Side-chain changes in a nanobody directed at TusB

The target was the sulfurtransferase complex subunit TusB from Thalassolituus.

Target sequence: MILHQILSGKTQTLTDLSTVINPHDGLMLIGDGCYQISNRKLTAMTSNIFARTQDVDCRGLANLAQEIDLKLINDAEWVGLTLRFNKVVSWK

Starting nanobody, numbered sequentially rather than by an antibody scheme: EVQLVESGGGLVQPGGSLRLSCAASGFDIDYTRMSWVRQAPGKGLEWVATIYEDGYSTDYVDSVKGRFTISRDNAKKSLYLQMNSLRAEDTAVYYCAALVLINSRVEEYENYRGQGTLVTVSS

Predicted starting complex, target first:
């Protein structure tokens, strides 16, 4: 199982991810990657979706985040999340 | 080959202290995020503490702040957890974990965990 950390809001990033992601993998949205909340592909790839609360809030994305099955987590929960996966890969 | 070997566990009374050690080999400990995690009887893994890649920045779960100290000795390739003011709820198997960079061009990391060392806090 891989945790995919998404740091980019570019549409191509999720397109590229969709070719390699497995349904059991995790998605963690960080920084500008939180703009991916509006991308329809996001929930189709996995149900295991997280985003950094601070990054969502400062971008005004809290209402959009509530509309999808996504868990908002703090930094301590983020550290713990990374430890649940065999690999962690960043997408910039 | 990455190896992590924990030691220093044992039986201790509440309020006591214990120091855990983790011998690391097969990777560059100097630039690796390392953590302690624990598993209480009948429970899942709980993150306890992390020392980051810079070797100076640390973070702890709230329940251990002020009581536990994570540290690293790069020359001895060892990670430590100093545990003070121990409580019954600290009883667990403690594991050393490392998030090892395996591809710097893509920022790809692999998680490694040792076999664990048992800490029992009991009267």
């Amino acid at each position: 199982m891989i945790l995919h950390q998404i740091l980019s809001g570019k549409t191509q990033t999720l397109t590229d991810l969709s070719t390699v992601i497995n349904p059991h993998d995790g998605l963690m949205l960080i920084g500008d990657g939180c703009y991916q909340i509006s991308n329809r592909k996001l929930t189709a790839m996995t149900s295991n979706i997280f985003a950094r609360t601070q990054d969502v809030d400062c971008r005004g994305l809290a209402n959009l985040a509530q509309e999808i099955d996504l868990k908002l987590i703090n930094d301590a929960e983020w550290v713990g999340l990374t430890l649940r996966f065999n690999k962690v890969v960043s997408w910039k | 080959e990455v190896q992590l070997v924990e030691s220093g566990g044992g039986l201790v009374q509440p309020g006591g202290s214990l120091r855990l050690s983790c011998a690391a080999s097969g990777f560059d400990i100097d630039y690796t995020r390392m953590s302690w995690v624990r598993q209480a009887p009948g429970k899942g893994l709980e993150w306890v503490a992390t020392i980051y890649e810079d070797g100076y920045s640390t973070d702890y779960v709230d329940s251990v702040k002020g009581r536990f100290t994570i540290s690293r000795d790069n020359a001895k390739k060892s990670l430590y957890l100093q545990m003070n003011s121990l409580r019954a709820e600290d009883t667990a198997v403690y594991y050393c974990a490392a998030l090892v960079l395996i591809n710097s061009r893509v920022e790809e990391y692999e998680n490694y965990r040792g076999q664990g060392t048992l800490v029992t806090v009991s009267s």

Every structure and outcome described here was a computed prediction, not a laboratory measurement.

The first candidate combined L99I and N111M, which left the nanobody a far weaker predicted binder. In the starting CDR3, L99 rested against target V88, while N111 hydrogen-bonded to the backbone of target T82 and F85 and paired its own backbone with target N86. The variant could not be placed reliably on TusB. Methionine lacks asparagine's polar amide, a plausible cause, although the altered branching at position 99 may also have mattered.

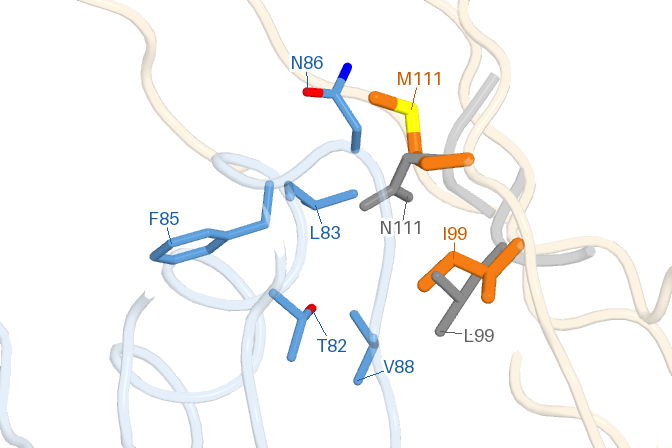
L99I and N111M overlaid on the earlier pose near target T82, F85, N86 and V88, with old side chains gray, new ones orange and target residues blue. Dashes in these pictures mark polar contacts in a single prediction; some don't hold up in repeat predictions, and the text doesn't count them.

The R33L and Y109N substitutions greatly reduced predicted affinity. Binder R33, in CDR1, had hydrogen-bonded to target T82, and Y109, in CDR3, had met target V88 through both packing and a main-chain hydrogen bond. No dependable complex emerged afterward. Leucine cannot replace arginine as a side-chain hydrogen-bond donor, but the two changes were not separated.

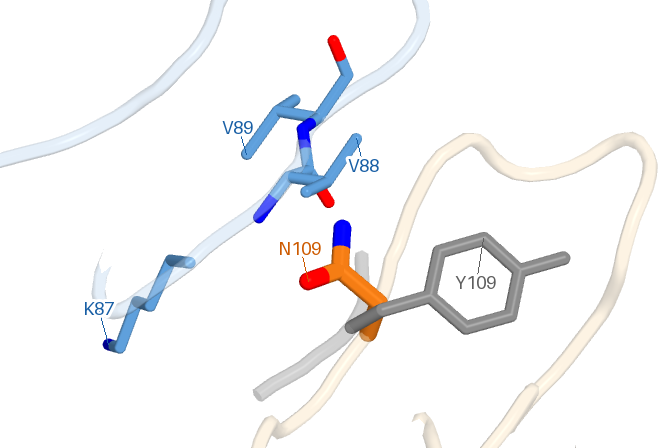
Y109N overlaid on the earlier pose, beside target K87, V88 and V89.

With S35G and E107A, affinity was expected to decrease sharply. Binder S35, in CDR1, had no consistent partner, whereas E107, in CDR3, lay against target S90, paired with its backbone and formed a salt bridge to target K92. The variant's binding mode was uncertain. Removing the charge may have loosened this end of the interface, and glycine may have made CDR1 more flexible.

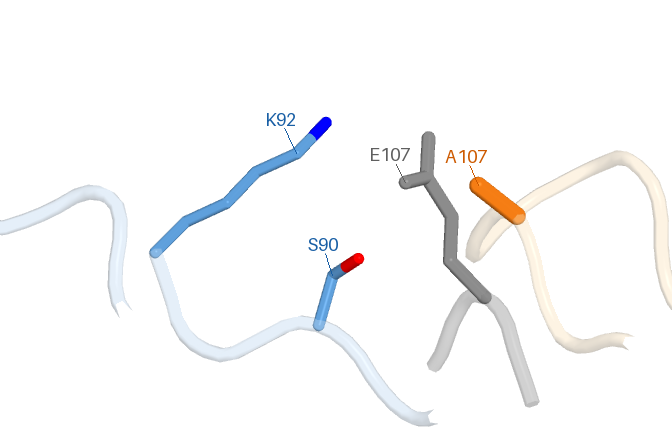
E107A with target S90 and K92.

When V106Q was put into CDR3, predicted affinity held about level, and the starting design remained the current lead. Valine and glutamine alike only grazed target V89 and S90, which suggested that neither contributed much. Binder T50 and Y52 gained contact with target V79, without evident benefit.

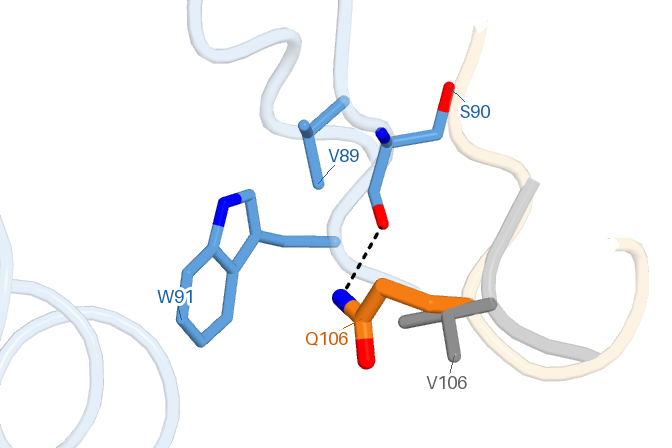
V106Q with target V89, S90 and W91.

When S35Y was applied, modelled binding weakened greatly. The binder's serine had made no steady contact, yet with tyrosine the nanobody had no convincing position on the target. A small residue can matter for the room it leaves, and the aromatic ring was probably too bulky here.

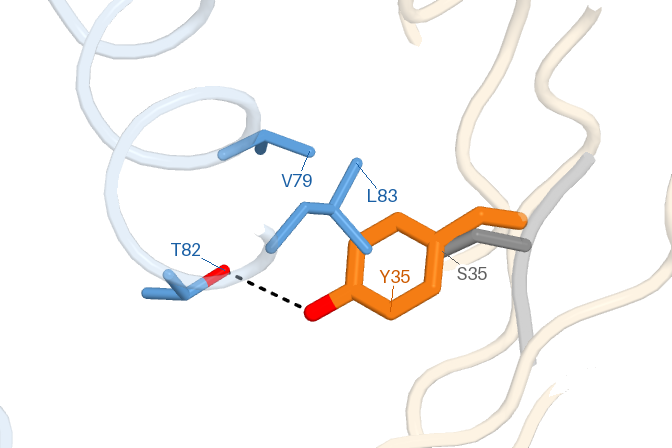
S35Y with target V79, T82 and L83.

The E110R variant was predicted to be about as able to bind as the current lead, and was not kept. The CDR3 glutamate had leaned on target K87, while arginine only brushed N86 and K87. That a charge reversal beside a lysine cost so little suggested that position 110 supplied no important electrostatic attraction.

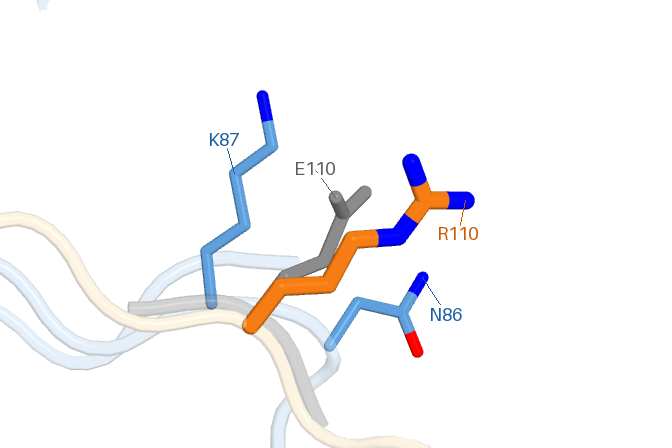
E110R with target N86 and K87.

R33T with L99M made the nanobody a much weaker binder in the prediction. The original residues had provided a hydrogen bond to target T82 and nonpolar contact with target V88, and their replacements gave no trustworthy arrangement. Threonine was perhaps too short to reach as arginine had, though methionine's share of the loss was unknown.

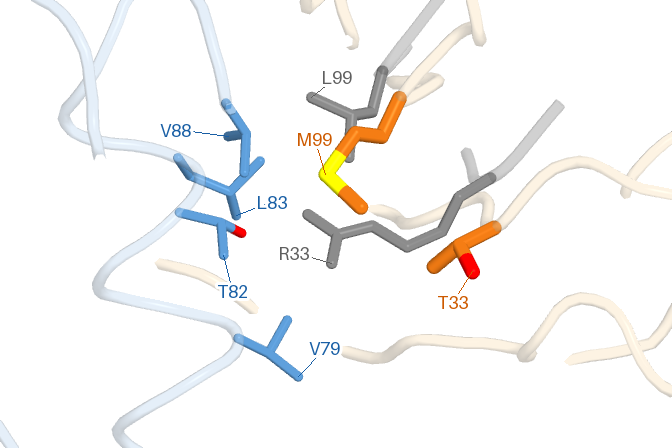
R33T and L99M with target V79, T82, L83 and V88.

The Y109K substitution enhanced predicted affinity, and this candidate became the current lead. Lysine gave up the tyrosine's packing against target V88 but kept the main-chain hydrogen bond, so the ring appeared dispensable for pairing with this strand. Elsewhere, binder E108 settled against target K87 and binder Y52 against target V79. The latter contact had also appeared in neutral candidates, so a closer fit at K87 was the likelier, though unproven, explanation.

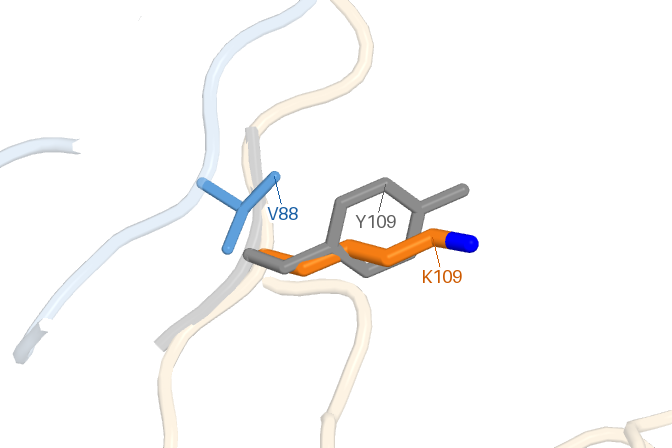
Y109K with target V88.

With V106P and E110Q, affinity was expected to increase, and both changes were carried forward. Proline sat against target V89, which valine had only skimmed, glutamine preserved the contact with target K87, and binder E107 gained a hydrogen bond to target S90. Proline restricts the backbone and may have held CDR3 in a shape suited to the target strand, but neither change was tested alone.

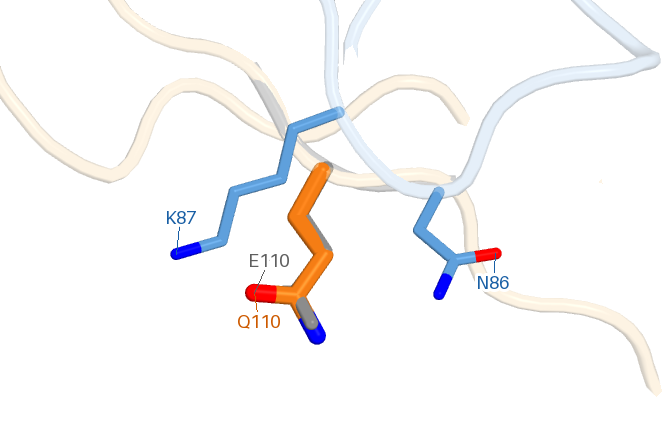
E110Q with target N86 and K87.

When S104G was introduced, predicted affinity fell. Neither residue at this CDR3 position engaged the target consistently, but nearby contacts shifted. Binder E107 lost its packing and added hydrogen bond at target S90, and E108 lost its packing at target K87. New contacts from binder I102 to K87 and N111 to N86 did not compensate. Glycine's flexibility may have let the loop slip from its best fit.

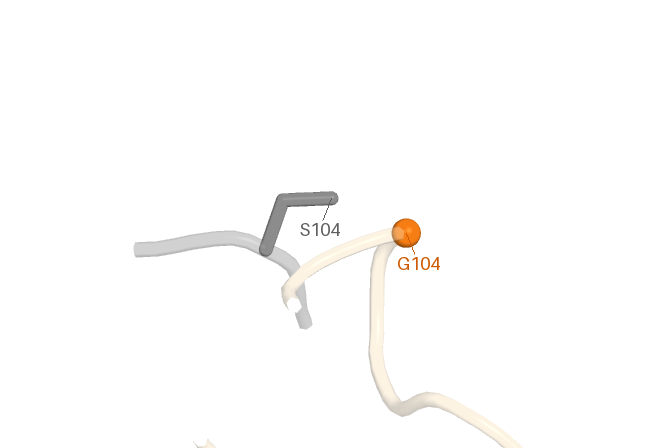
S104G, with the old binder overlaid on the new pose and no target residue near enough to draw.

When R33M was applied, modelled binding weakened. Methionine made only glancing contact with target T82, where arginine had formed a hydrogen bond. Because this change came alone and retained a long side chain, it pointed to arginine's polar tip as the useful feature.

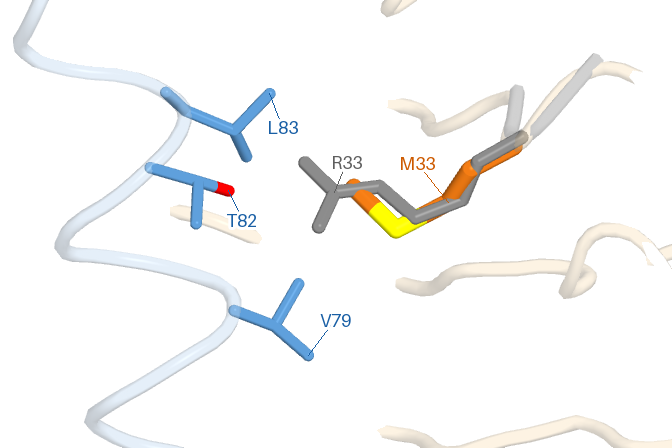
R33M with target V79, T82 and L83.

The variant carrying Y52V and Q110H was predicted to be far less able to bind. In CDR2, valine lost the tyrosine's contact with target V79. Histidine still lay against target K87, although binder E108 no longer packed there, and binder V37 gained contact with target L83. Either poorer coverage of the target helix or a disturbed CDR3 could have been responsible.

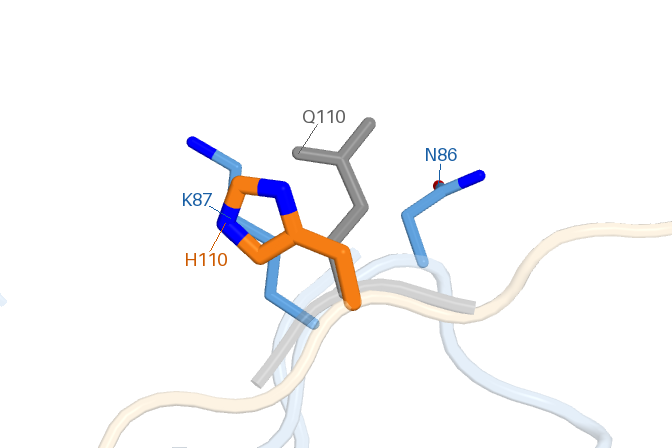
Q110H with target N86 and K87.

D59I left the nanobody a stronger predicted binder and joined the current lead. The CDR2 aspartate had scarcely reached target A76, whereas isoleucine fitted against both D75 and A76 in the target helix. The change probably helped by supplying nonpolar surface and by removing a negative charge from the neighborhood of the acidic D75.

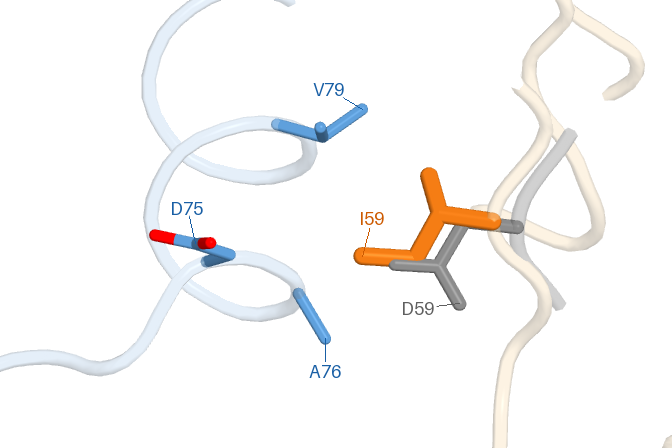
D59I with target D75, A76 and V79.

The R33M substitution, made now in the lead carrying I59, again reduced predicted affinity. The hydrogen bond to target T82 gave way to a marginal contact. Binder E107 also lost its packing at target S90, and E108 its packing and salt bridge at target K87, while framework W47 gained contact with target G80. The better fit at position 59 had apparently not made the arginine dispensable.

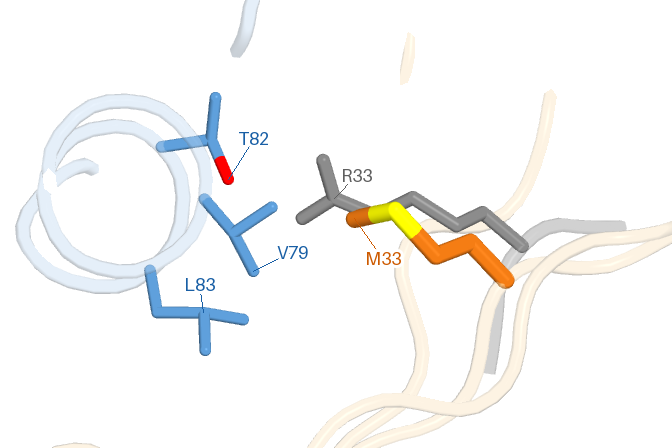
R33M beside target V79, T82 and L83.

With R33P and Y52W, affinity was expected to decrease. Proline made no lasting target contact, while tryptophan rested on target V79, which tyrosine only grazed in this lead. Binder W47 gained contact with target G80, and L99 with T82 and L83. However, both R33's hydrogen bond to T82 and that of binder N111 to the T82 backbone were gone, as was I59's contact with target D75. Extra packing seemed a poor exchange for these interactions.

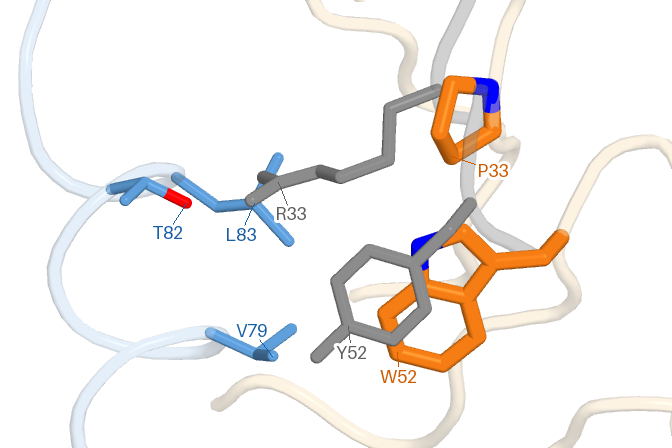
R33P and Y52W with target V79, T82 and L83.

When R33W and S35R were put into CDR1, predicted affinity fell steeply. In the current lead, R33 bonded to target T82 and S35 by now nestled against target L83. The variant had no reliable placement, so crowding of the helix by the two large replacements could only be inferred.

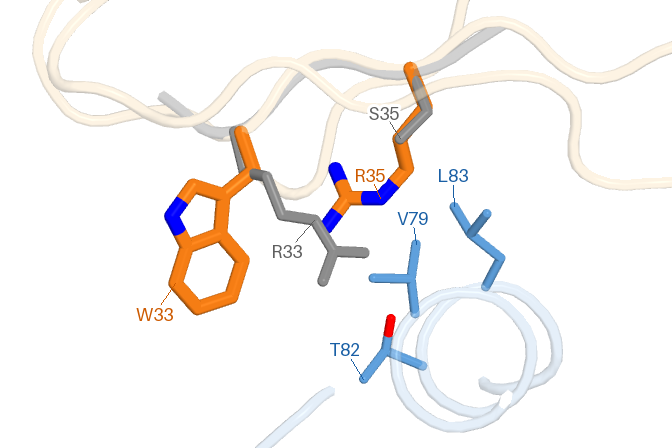
R33W and S35R overlaid on the earlier pose, with target V79, T82 and L83.

When S35W was applied, modelled binding weakened greatly. Tryptophan still touched target L83, and binder V37 joined it there, but R33 lost its hydrogen bond to target T82. Together with the tyrosine result, this suggested that bulk at position 35 disturbed the seating of CDR1 against the helix.

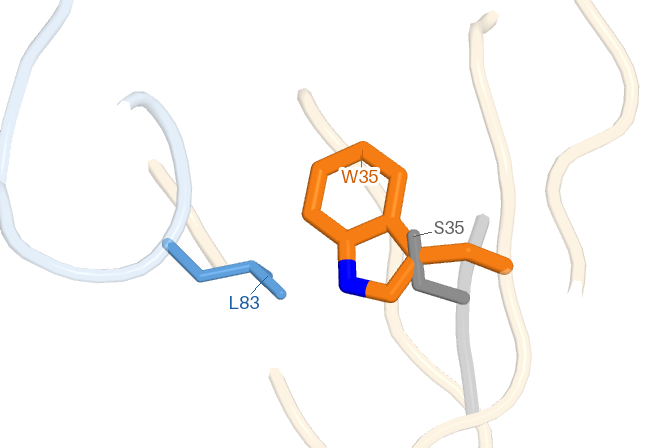
S35W with target L83.

The D28T variant was predicted to bind about as well as the current lead, and was not retained. Neither residue at this CDR1 position had a steady partner on the target, consistent with a site outside the interface.

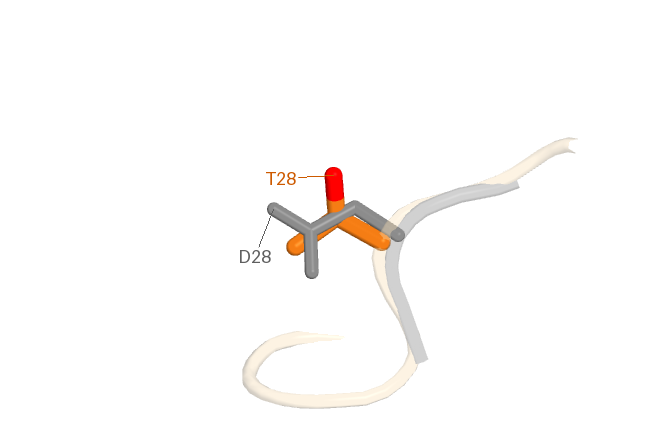
D28T, with no target residue near enough to draw.

The best design overall carried D59I, V106P, Y109K and E110Q. It had a confidently modelled interface and was predicted to bind far better than the starting nanobody.

Final sequence: EVQLVESGGGLVQPGGSLRLSCAASGFDIDYTRMSWVRQAPGKGLEWVATIYEDGYSTIYVDSVKGRFTISRDNAKKSLYLQMNSLRAEDTAVYYCAALVLINSRPEEKQNYRGQGTLVTVSS

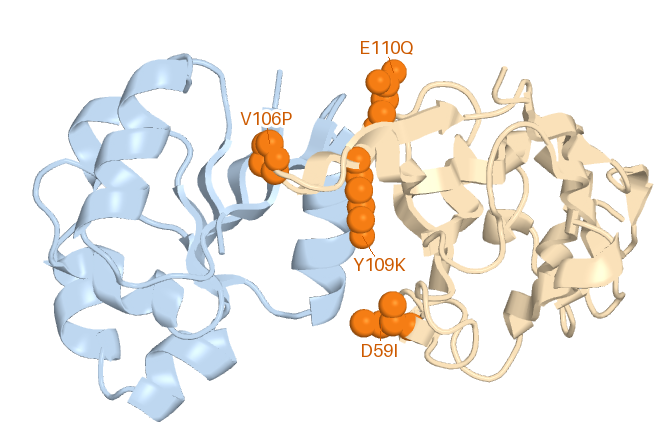
The final complex, with the target pale blue, the binder pale orange and side chains that differ from the start as orange spheres.

The predictions favored a binder that engaged both a strand and a helix of TusB. Along the strand and its adjoining loop, binder positions 107, 109 and 111 paired backbone to backbone with target S90, V88 and N86. Acidic E107 and E108 complemented target K92 and K87, nonpolar L99 covered V88, and polar N111 reached the backbone of T82 and F85. Lysine was preferred to tyrosine at 109, and P106 and Q110 were favored as a pair.

Against the helix, the predictions favored arginine at binder position 33 to hydrogen-bond with target T82, a small serine at 35 beside L83, and nonpolar isoleucine at 59 against D75 and A76. Binder W47 covered target A76, V79 and L83, with T50 also on V79. The changes to avoid were replacing R33, adding bulk at 35 and placing glycine at 104. Replacing L99, E107 or N111, or shortening Y52, also looked unfavorable, though that evidence came only from paired changes.